# Designing a minibinder for an HTH merR-type domain-containing protein

Target, an HTH merR-type domain-containing protein from Alphaproteobacteria: MEVKIAERVMPIGSLSERTGVKVETIRYYEQVGLLPPPERSEGNQRRYGRVHLERLAFIKHARDLGFPVDGIRALLRLSDNPGMACDEAHAISVAHLDEVRHKIARLRSLEKELERIAATCSGGVSACDCAIIEALADHSQCRHERH

Starting binder: PSDAEIEAFVKSLMAELAPAYDVSPDNKKLVSMALFDALKNGMSEAEARERGKELLRLGEAADKDQ

This is the structural model for those sequences.
Amino acid sequence: MEVKIAERVMPIGSLSERTGVKVETIRYYEQVGLLPPPERSEGNQRRYGRVHLERLAFIKHARDLGFPVDGIRALLRLSDNPGMACDEAHAISVAHLDEVRHKIARLRSLEKELERIAATCSGGVSACDCAIIEALADHSQCRHERH
Amino acid sequence: PSDAEIEAFVKSLMAELAPAYDVSPDNKKLVSMALFDALKNGMSEAEARERGKELLRLGEAADKDQ
């Protein structure tokens, strides 16, 4: 049963190795409340278990998707209280999707500007005369579509 | 103290402490939320100051990990 494996406890170093999250980051997440506090052994060593593995994986995945920390914290609270309305989790996800779409649009605008810059620079000019240097100096003229 | 008073103190405290550390805006927000919760649960302002320094140090280290 997978439950028996998940119930095994480990010191912080093992948790770090299994999750790929460095020890200082694990301590930080514990201290800021993203990760529940570990239990203590009779030797006063921190003991981490399945809850910590699952929560770190969730945090890491949400961070990889670009969720801001307040969204991650809100999603974790909803996960801890499954009787709460799913509408809040949906709203958090939709807001993040909109933010991602906005970033994509900005990156597409940047892509077009870099294509224009790369097409205009000719060999043999000095850095002072290079259209690439001039265009970077005038970021206020970034355009979605110029040519 | 009210939530607004706690929030104002945390904002002032973070403005004072955060420049000494190289911490991302995201982790500054996490530290702010942790300090708010601690103060709401009865931590003194002096304790929150020391807690803030430790949390900012840890956040700086976490940013270098990620």
């Amino acid at each position: 049963m997978e439950v028996k494996i998940a119930e095994r406890v480990m010191p912080i170093g093992s948790l770090s190795e299994r999750t790929g999250v460095k020890v200082e980051t694990i301590r930080y997440y514990e201290q800021v409340g993203l990760l529940p506090p570990p239990e203590r052994s009779e030797g006063n060593q921190r003991r981490y278990g399945r809850v910590h593995l699952e929560r770190l994986a969730f945090i890491k995945h949400a961070r990889d998707l670009g969720f801001p920390v307040d969204g991650i914290r809100a999603l974790l609270r909803l996960s801890d209280n499954p009787g709460m309305a799913c509408d809040e989790a949906h709203a958090i996800s939709v807001a993040h999707l909109d933010e991602v779409r906005h970033k994509i649009a900005r990156l597409r605008s940047l892509e077009k500007e870099l294509e224009r810059i790369a097409a205009t620079c000719s060999g043999g000019v000095s850095a002072c005369d290079c259209a690439i240097i001039e265009a970077l100096a005038d970021h206020s003229q970034c355009r979605h579509e110029r040519h | 103290p009210s939530d607004a008073e706690i929030e104002a103190f945390v904002k002032s405290l973070m403005a004072e402490l955060a420049p000494a550390y190289d911490v991302s805006p995201d982790n500054k927000k996490l530290v702010s939320m942790a300090l708010f919760d601690a103060l709401k649960n009865g931590m003194s302002e002096a304790e929150a100051r020391e807690r803030g320094k430790e949390l900012l140090r840890l956040g700086e280290a976490a940013d270098k990990d990620q």

All structures and outcomes here are computed predictions, with no binding measured.

## D26->E + N27->Y

Problem: Is predicted binding impaired by D26->E + N27->Y in the binder's second helix?

Solution: Yes, severely. Originally, D26 forms a salt bridge with target R63 and a hydrogen bond to the V69 backbone, while N27 hydrogen-bonds to target Y28. The variant finds no reliable pose. Larger side chains may spoil this close polar fit, though neither change is tested alone.

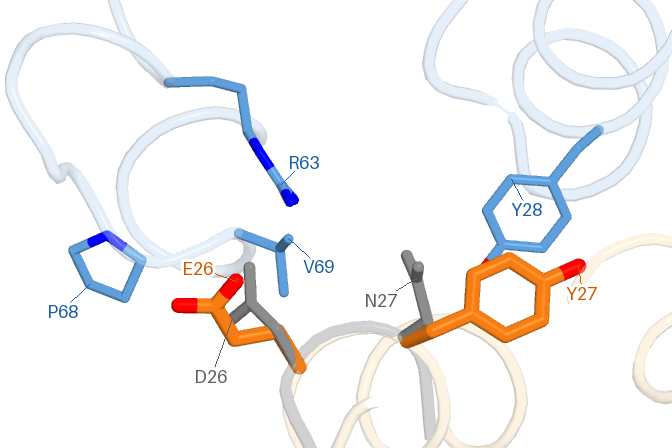
D26->E + N27->Y laid onto the earlier pose near target Y28, R63 and V69, with old side chains gray, new ones orange and target residues blue. Throughout, dashed lines are the polar contacts of just the one model drawn; only those that persist from model to model count as bonds in the text.

## D37->E + L58->E

Problem: Does D37->E + L58->E make the starting design a weaker predicted binder?

Solution: Yes, weaker. In helix 2, E37 loses the salt bridge D37 makes with target R73, despite keeping the charge. In helix 3, E58 only grazes target Y28 and Q31, against which the leucine packs. Either loss could be responsible.

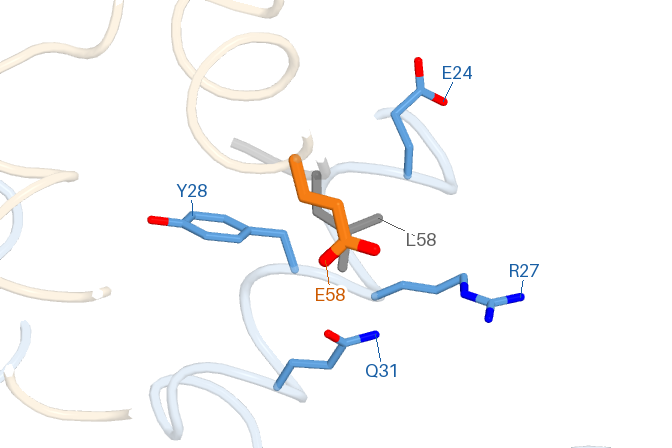
L58->E beside target E24, R27, Y28 and Q31.

## L30->F

Problem: Will L30->F, in helix 2, let the binder engage the target more strongly in the model?

Solution: No, far less strongly. L30 nestles among target Y28, V32, L34 and V69, whereas the phenylalanine variant has no dependable placement. The site is largely hydrophobic, but a rigid ring probably does not fit.

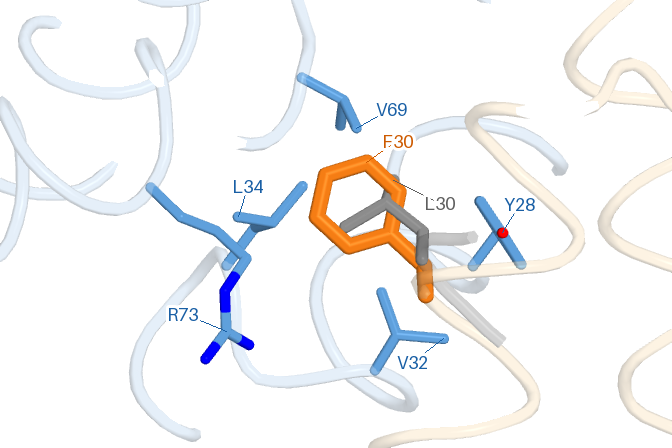
L30->F among target Y28, V32, L34 and V69.

## L30->W

Problem: Is the binder expected to bind better with L30->W?

Solution: No, much worse. The leucine's snug packing again gives way to an uncertain pose. Tryptophan is bigger still than phenylalanine, reinforcing the inference that space here is limited.

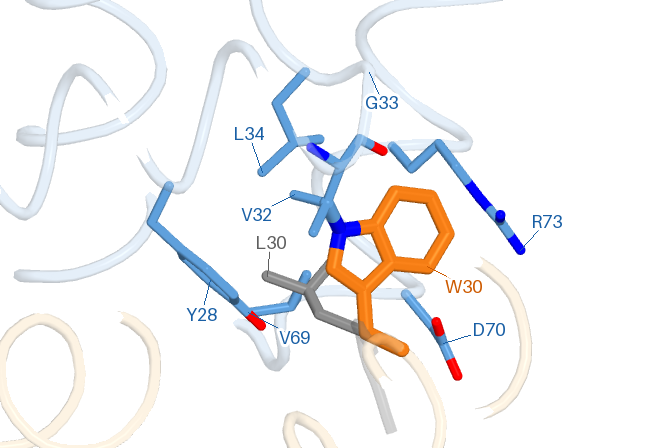
L30->W near target Y28, V32, V69 and R73.

## M33->Q + L58->I

Problem: Is the M33->Q + L58->I variant predicted to bind better, worse or the same as the current lead, still the starting design?

Solution: Much worse. M33 in helix 2 lies against target D70 and R73, and L58 against Y28 and Q31, but the variant cannot be placed with confidence. Isoleucine branches nearer the backbone than leucine and may fit poorly, although the glutamine could also be the cause.

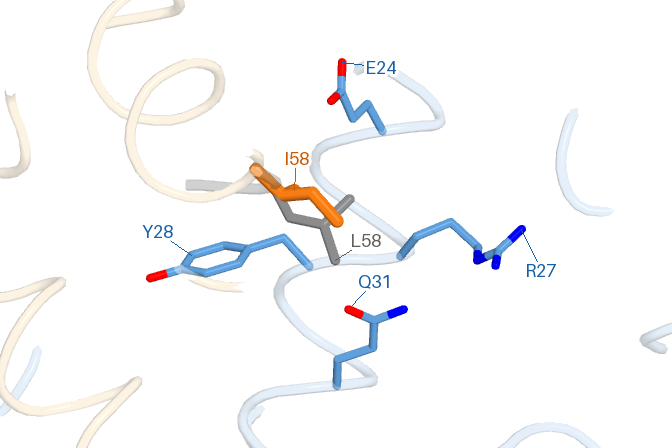
L58->I beside target E24, R27, Y28 and Q31.

## L55->I + G59->A

Problem: Is modelled binding impaired by L55->I + G59->A in helix 3?

Solution: Not at all; it is enhanced, and this variant becomes the current lead. L55 packs against target Q31, while I55 reaches Y28 too. A59 sets a methyl group against Y28, which glycine hardly meets. Target E24 also gains a salt bridge with binder R57 and packing from L58, though binder D26 now sits near the like-charged target D70. Fuller coverage of the tyrosine plausibly helps, but the credit belongs to the pair.

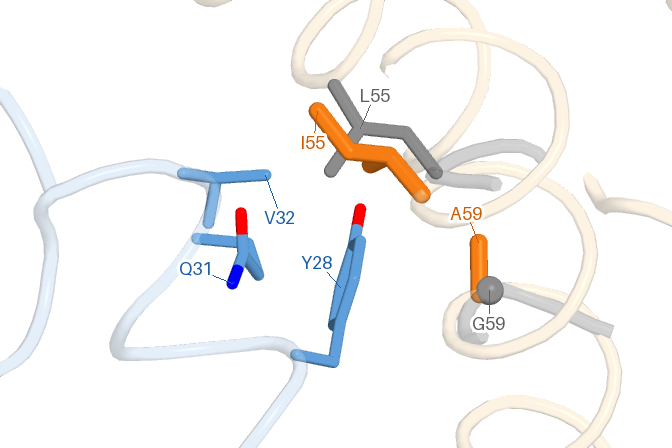
L55->I + G59->A beside target Y28, Q31 and V32.

## D37->A

Problem: Does D37->A leave the binder with weaker predicted binding?

Solution: Yes, weaker. In the current lead, D37 forms salt bridges with target R73 and R77; alanine makes no lasting contact. Binder L30, M33 and L58 also lose packing against target Y28, D70 and E24, respectively. The acid seems to steady the wider interface.

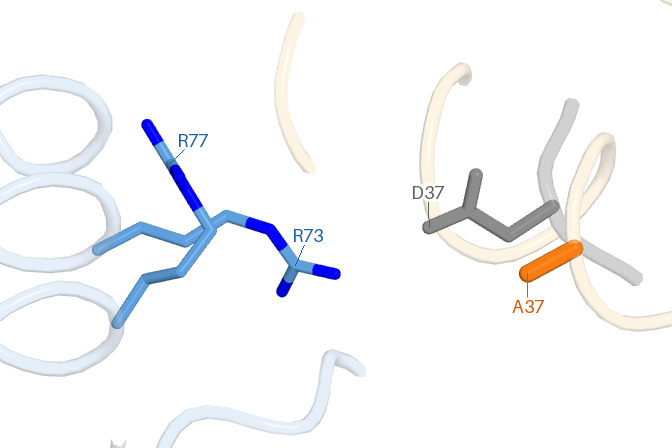
D37->A opposite target R73 and R77.

## P25->D + A59->G

Problem: Will P25->D + A59->G let the binder engage the target more strongly, as modelled?

Solution: No, about as strongly, so the current lead stays. Position 25, in helix 2, has no consistent target contact either way. G59 gives up most of the packing against target Y28, and binder L30 and M33 lose some contacts, while D65 gains packing against target T25. The A59 methyl thus looks dispensable, unless D25 compensates.

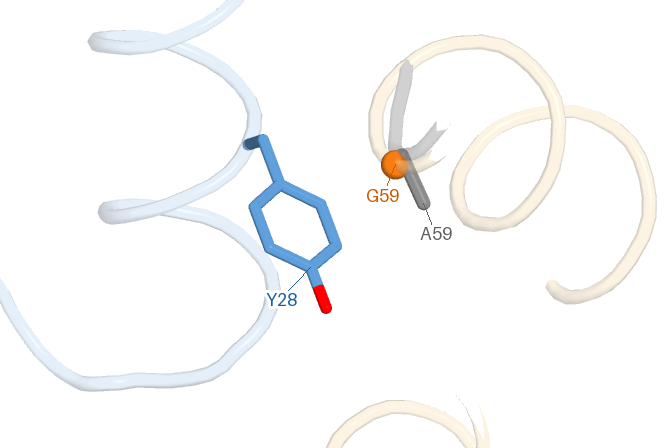
A59->G beside target Y28.

## L30->Q

Problem: Does the binder bind the target better with L30->Q, according to the prediction?

Solution: Yes, better, and the change is carried forward alongside I55 and A59. Q30 keeps the leucine's packing against target V32 and V69, gives up Y28 and L34, and hydrogen-bonds to D70 and R73. Binder D26 no longer sits close to target D70, while binder V31 and M33 lose some packing. A slim, flexible side chain apparently fits where rings do not, and its amide can satisfy the site's polar rim.

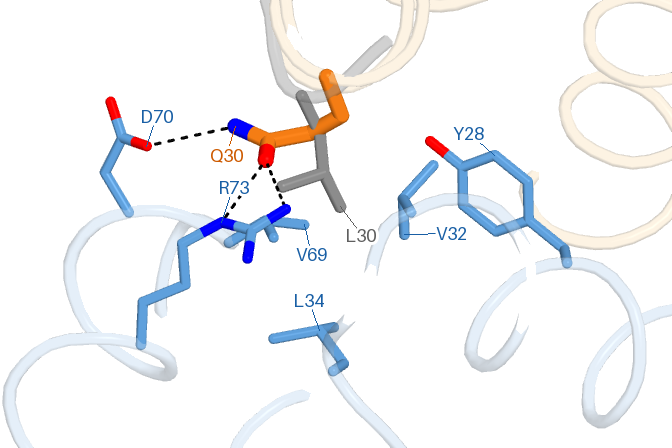
L30->Q among target V32, V69, D70 and R73.

## A62->M

Problem: Is the A62->M variant, altered in helix 3, expected to bind better, worse or the same as the current lead?

Solution: Worse. M62 retains the alanine's packing against target T25 and Y28 and adds Y29. However, binder A61 leaves target E24, and binder D65 trades its hydrogen bonds to target T25 and the K22 backbone for a salt bridge with K22. The extra bulk probably pushes this end of the helix out of place.

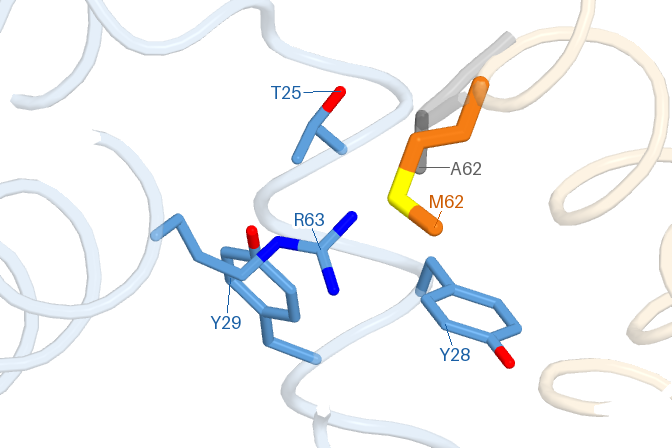
A62->M near target T25, Y28 and Y29.

## E54->Q

Problem: Is computed binding impaired by E54->Q in helix 3?

Solution: No, it is preserved, and the current lead keeps E54. The glutamate's salt bridge with target R27 dwindles to a glancing contact with the neutral amide, suggesting that this charge pair contributes little.

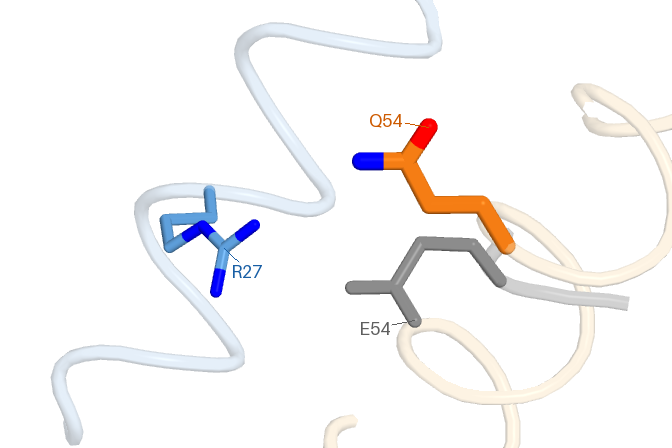
E54->Q beside target R27.

## M33->Y + E54->W

Problem: Does M33->Y + E54->W make this a weaker binder in the model?

Solution: Not weaker, just equivalent, and neither change is kept. M33 by now only brushes target D70 and R73, and Y33 only brushes D70. W54 swaps the salt bridge for faint contact with target R27 and Q31, and binder K29 loses its packing against D70. Both rings probably lie at the edge of the interface, where there is room but little to gain.

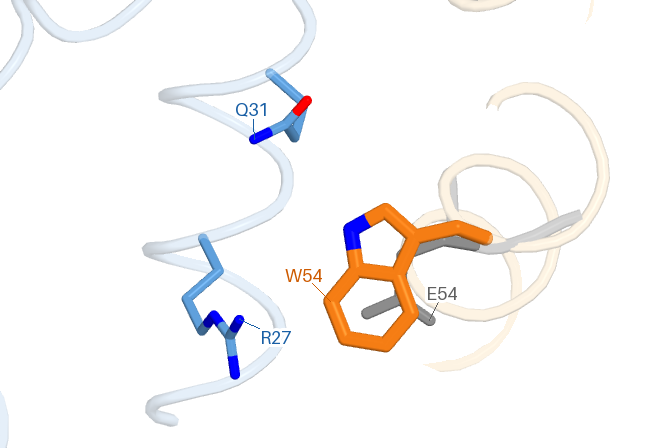
E54->W near target R27 and Q31.

## N27->E

Problem: Will N27->E let the binder engage the target more strongly in the prediction?

Solution: No, less strongly. N27 packs against and hydrogen-bonds to target Y28, which E27 scarcely reaches. Binder D26 and A34 lose packing against target V69 and V32, and binder D65 loses its bond to the target K22 backbone. A short, neutral amide seems to suit this spot, consistent with the earlier result involving Y27.

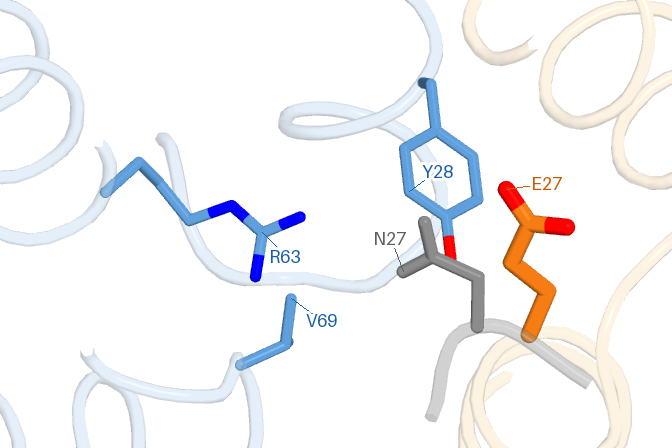
N27->E near target Y28, R63 and V69.

## K29->R

Problem: Is the binder predicted to bind better with K29->R in helix 2?

Solution: No, about the same, so K29 stays. Arginine keeps the salt bridge with target D70, though not the lysine's packing against it. Either positive side chain appears adequate.

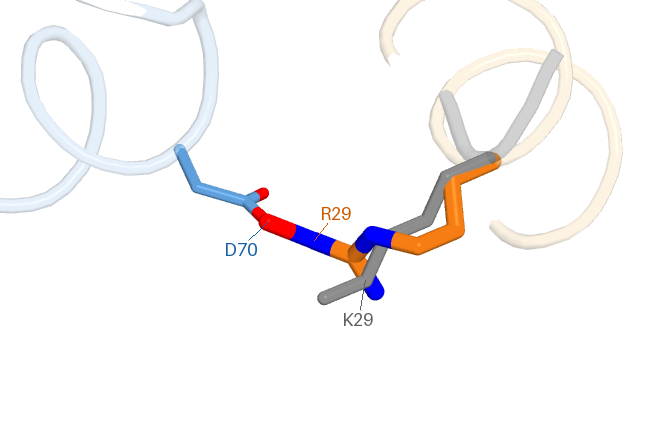
K29->R beside target D70.

## E54->T + D65->E

Problem: Is the modelled binding of the E54->T + D65->E variant better, worse or the same as the current lead's?

Solution: The same, and the current lead is unchanged. T54 drops the salt bridge with target R27, again at no apparent cost. Late in helix 3, E65 loses the aspartate's packing against target T25 but keeps the hydrogen bonds to T25 and the backbone of loop residue K22, which may be what counts.

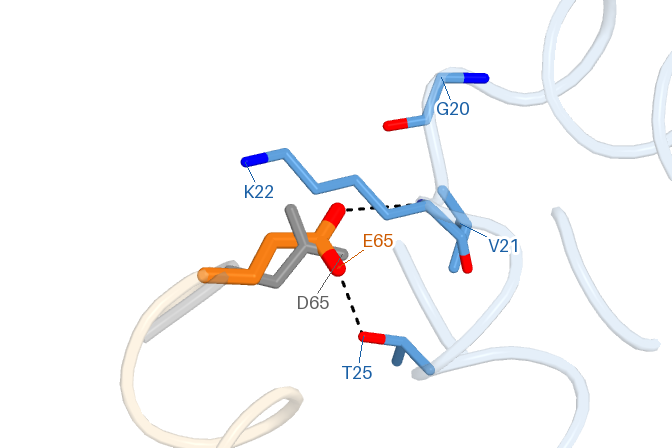
D65->E beside target V21, K22 and T25.

## A59->I + A61->L

Problem: Is predicted binding impaired by A59->I + A61->L in helix 3?

Solution: Yes, greatly. I59 and L61 still pack against target Y28 and E24, respectively, as the alanines do. But binder A62 shifts from Y28 to E24, and D65 loses its hydrogen bonds to target K22 and T25. As with M62, added bulk probably displaces the helix, although the two changes cannot be separated.

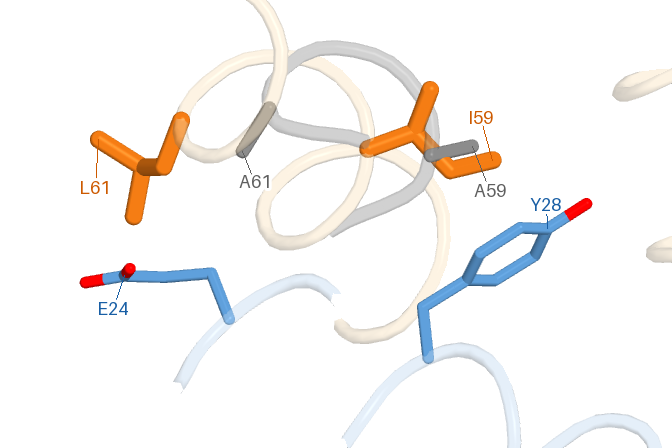
A59->I + A61->L against target Y28 and E24.

## L58->Q + A61->H

Problem: Would L58->Q + A61->H be expected to make the binder weaker?

Solution: Yes, weaker. L58 spans target E24, R27 and Y28, whereas Q58 meets only R27 and Y28. H61 contacts E24 just as alanine does. Poorer nonpolar packing at 58 or crowding at 61 could explain the decline.

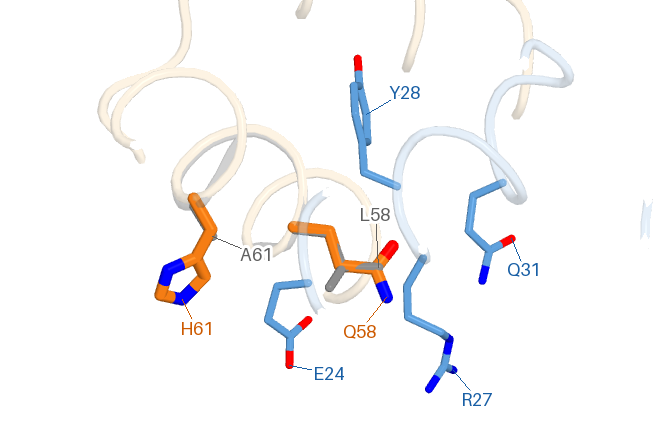
L58->Q + A61->H near target E24, R27, Y28 and Q31.

## R51->K

Problem: Will R51->K, in helix 3, strengthen the binder's computed hold on the target?

Solution: No, it holds about as strongly, and R51 stays. Lysine hydrogen-bonds to target Q31, which the arginine only skims in the current lead. The contacts do not explain why that bond brings no benefit.

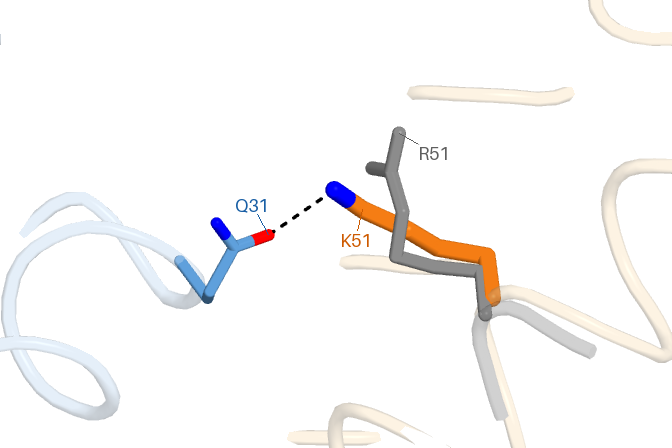
R51->K beside target Q31.

## The overall best design

The best design carries L30->Q + L55->I + G59->A. It is predicted to bind far better than the starting design, with a confidently modelled interface.

Final binder: PSDAEIEAFVKSLMAELAPAYDVSPDNKKQVSMALFDALKNGMSEAEARERGKEILRLAEAADKDQ

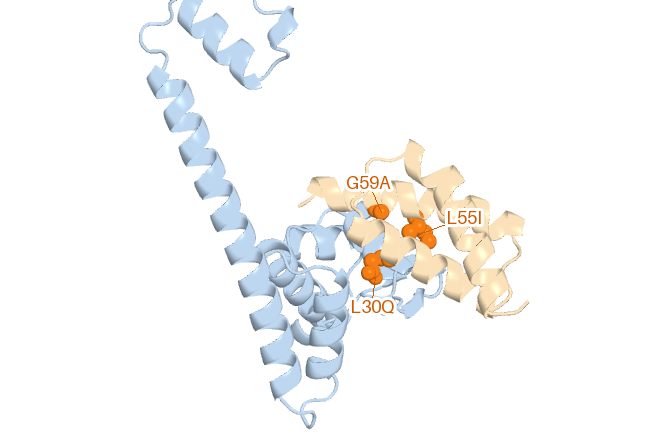
The final complex, with the target pale blue, the binder pale orange and side chains that differ from the start as orange spheres.

## What this target wants from a binder

The predictions favor close coverage of target Y28, with a hydrogen bond from binder N27 and nonpolar packing from I55, L58, A59 and A62. Every variant replacing L58 fares worse, though each includes another change. Small residues are preferred at binder positions 59, 61 and 62, probably because they let D65, or a glutamate there, hydrogen-bond to target K22 and T25.

At binder position 30, the predictions favor glutamine, which packs against target V32 and V69 while bonding to D70 and R73. Nearby, they support a positive residue at 29 facing target D70 and keeping D26 by the V69 backbone. D37 also looks worth keeping, although its salt bridges are not among the final design's steady contacts. Binder positions 51 and 54 tolerate the substitutions tried, without predicted gain.

The changes to avoid, on this evidence, are aromatic rings at binder position 30, longer side chains at 27, and bulk where the later part of helix 3 lies against the target.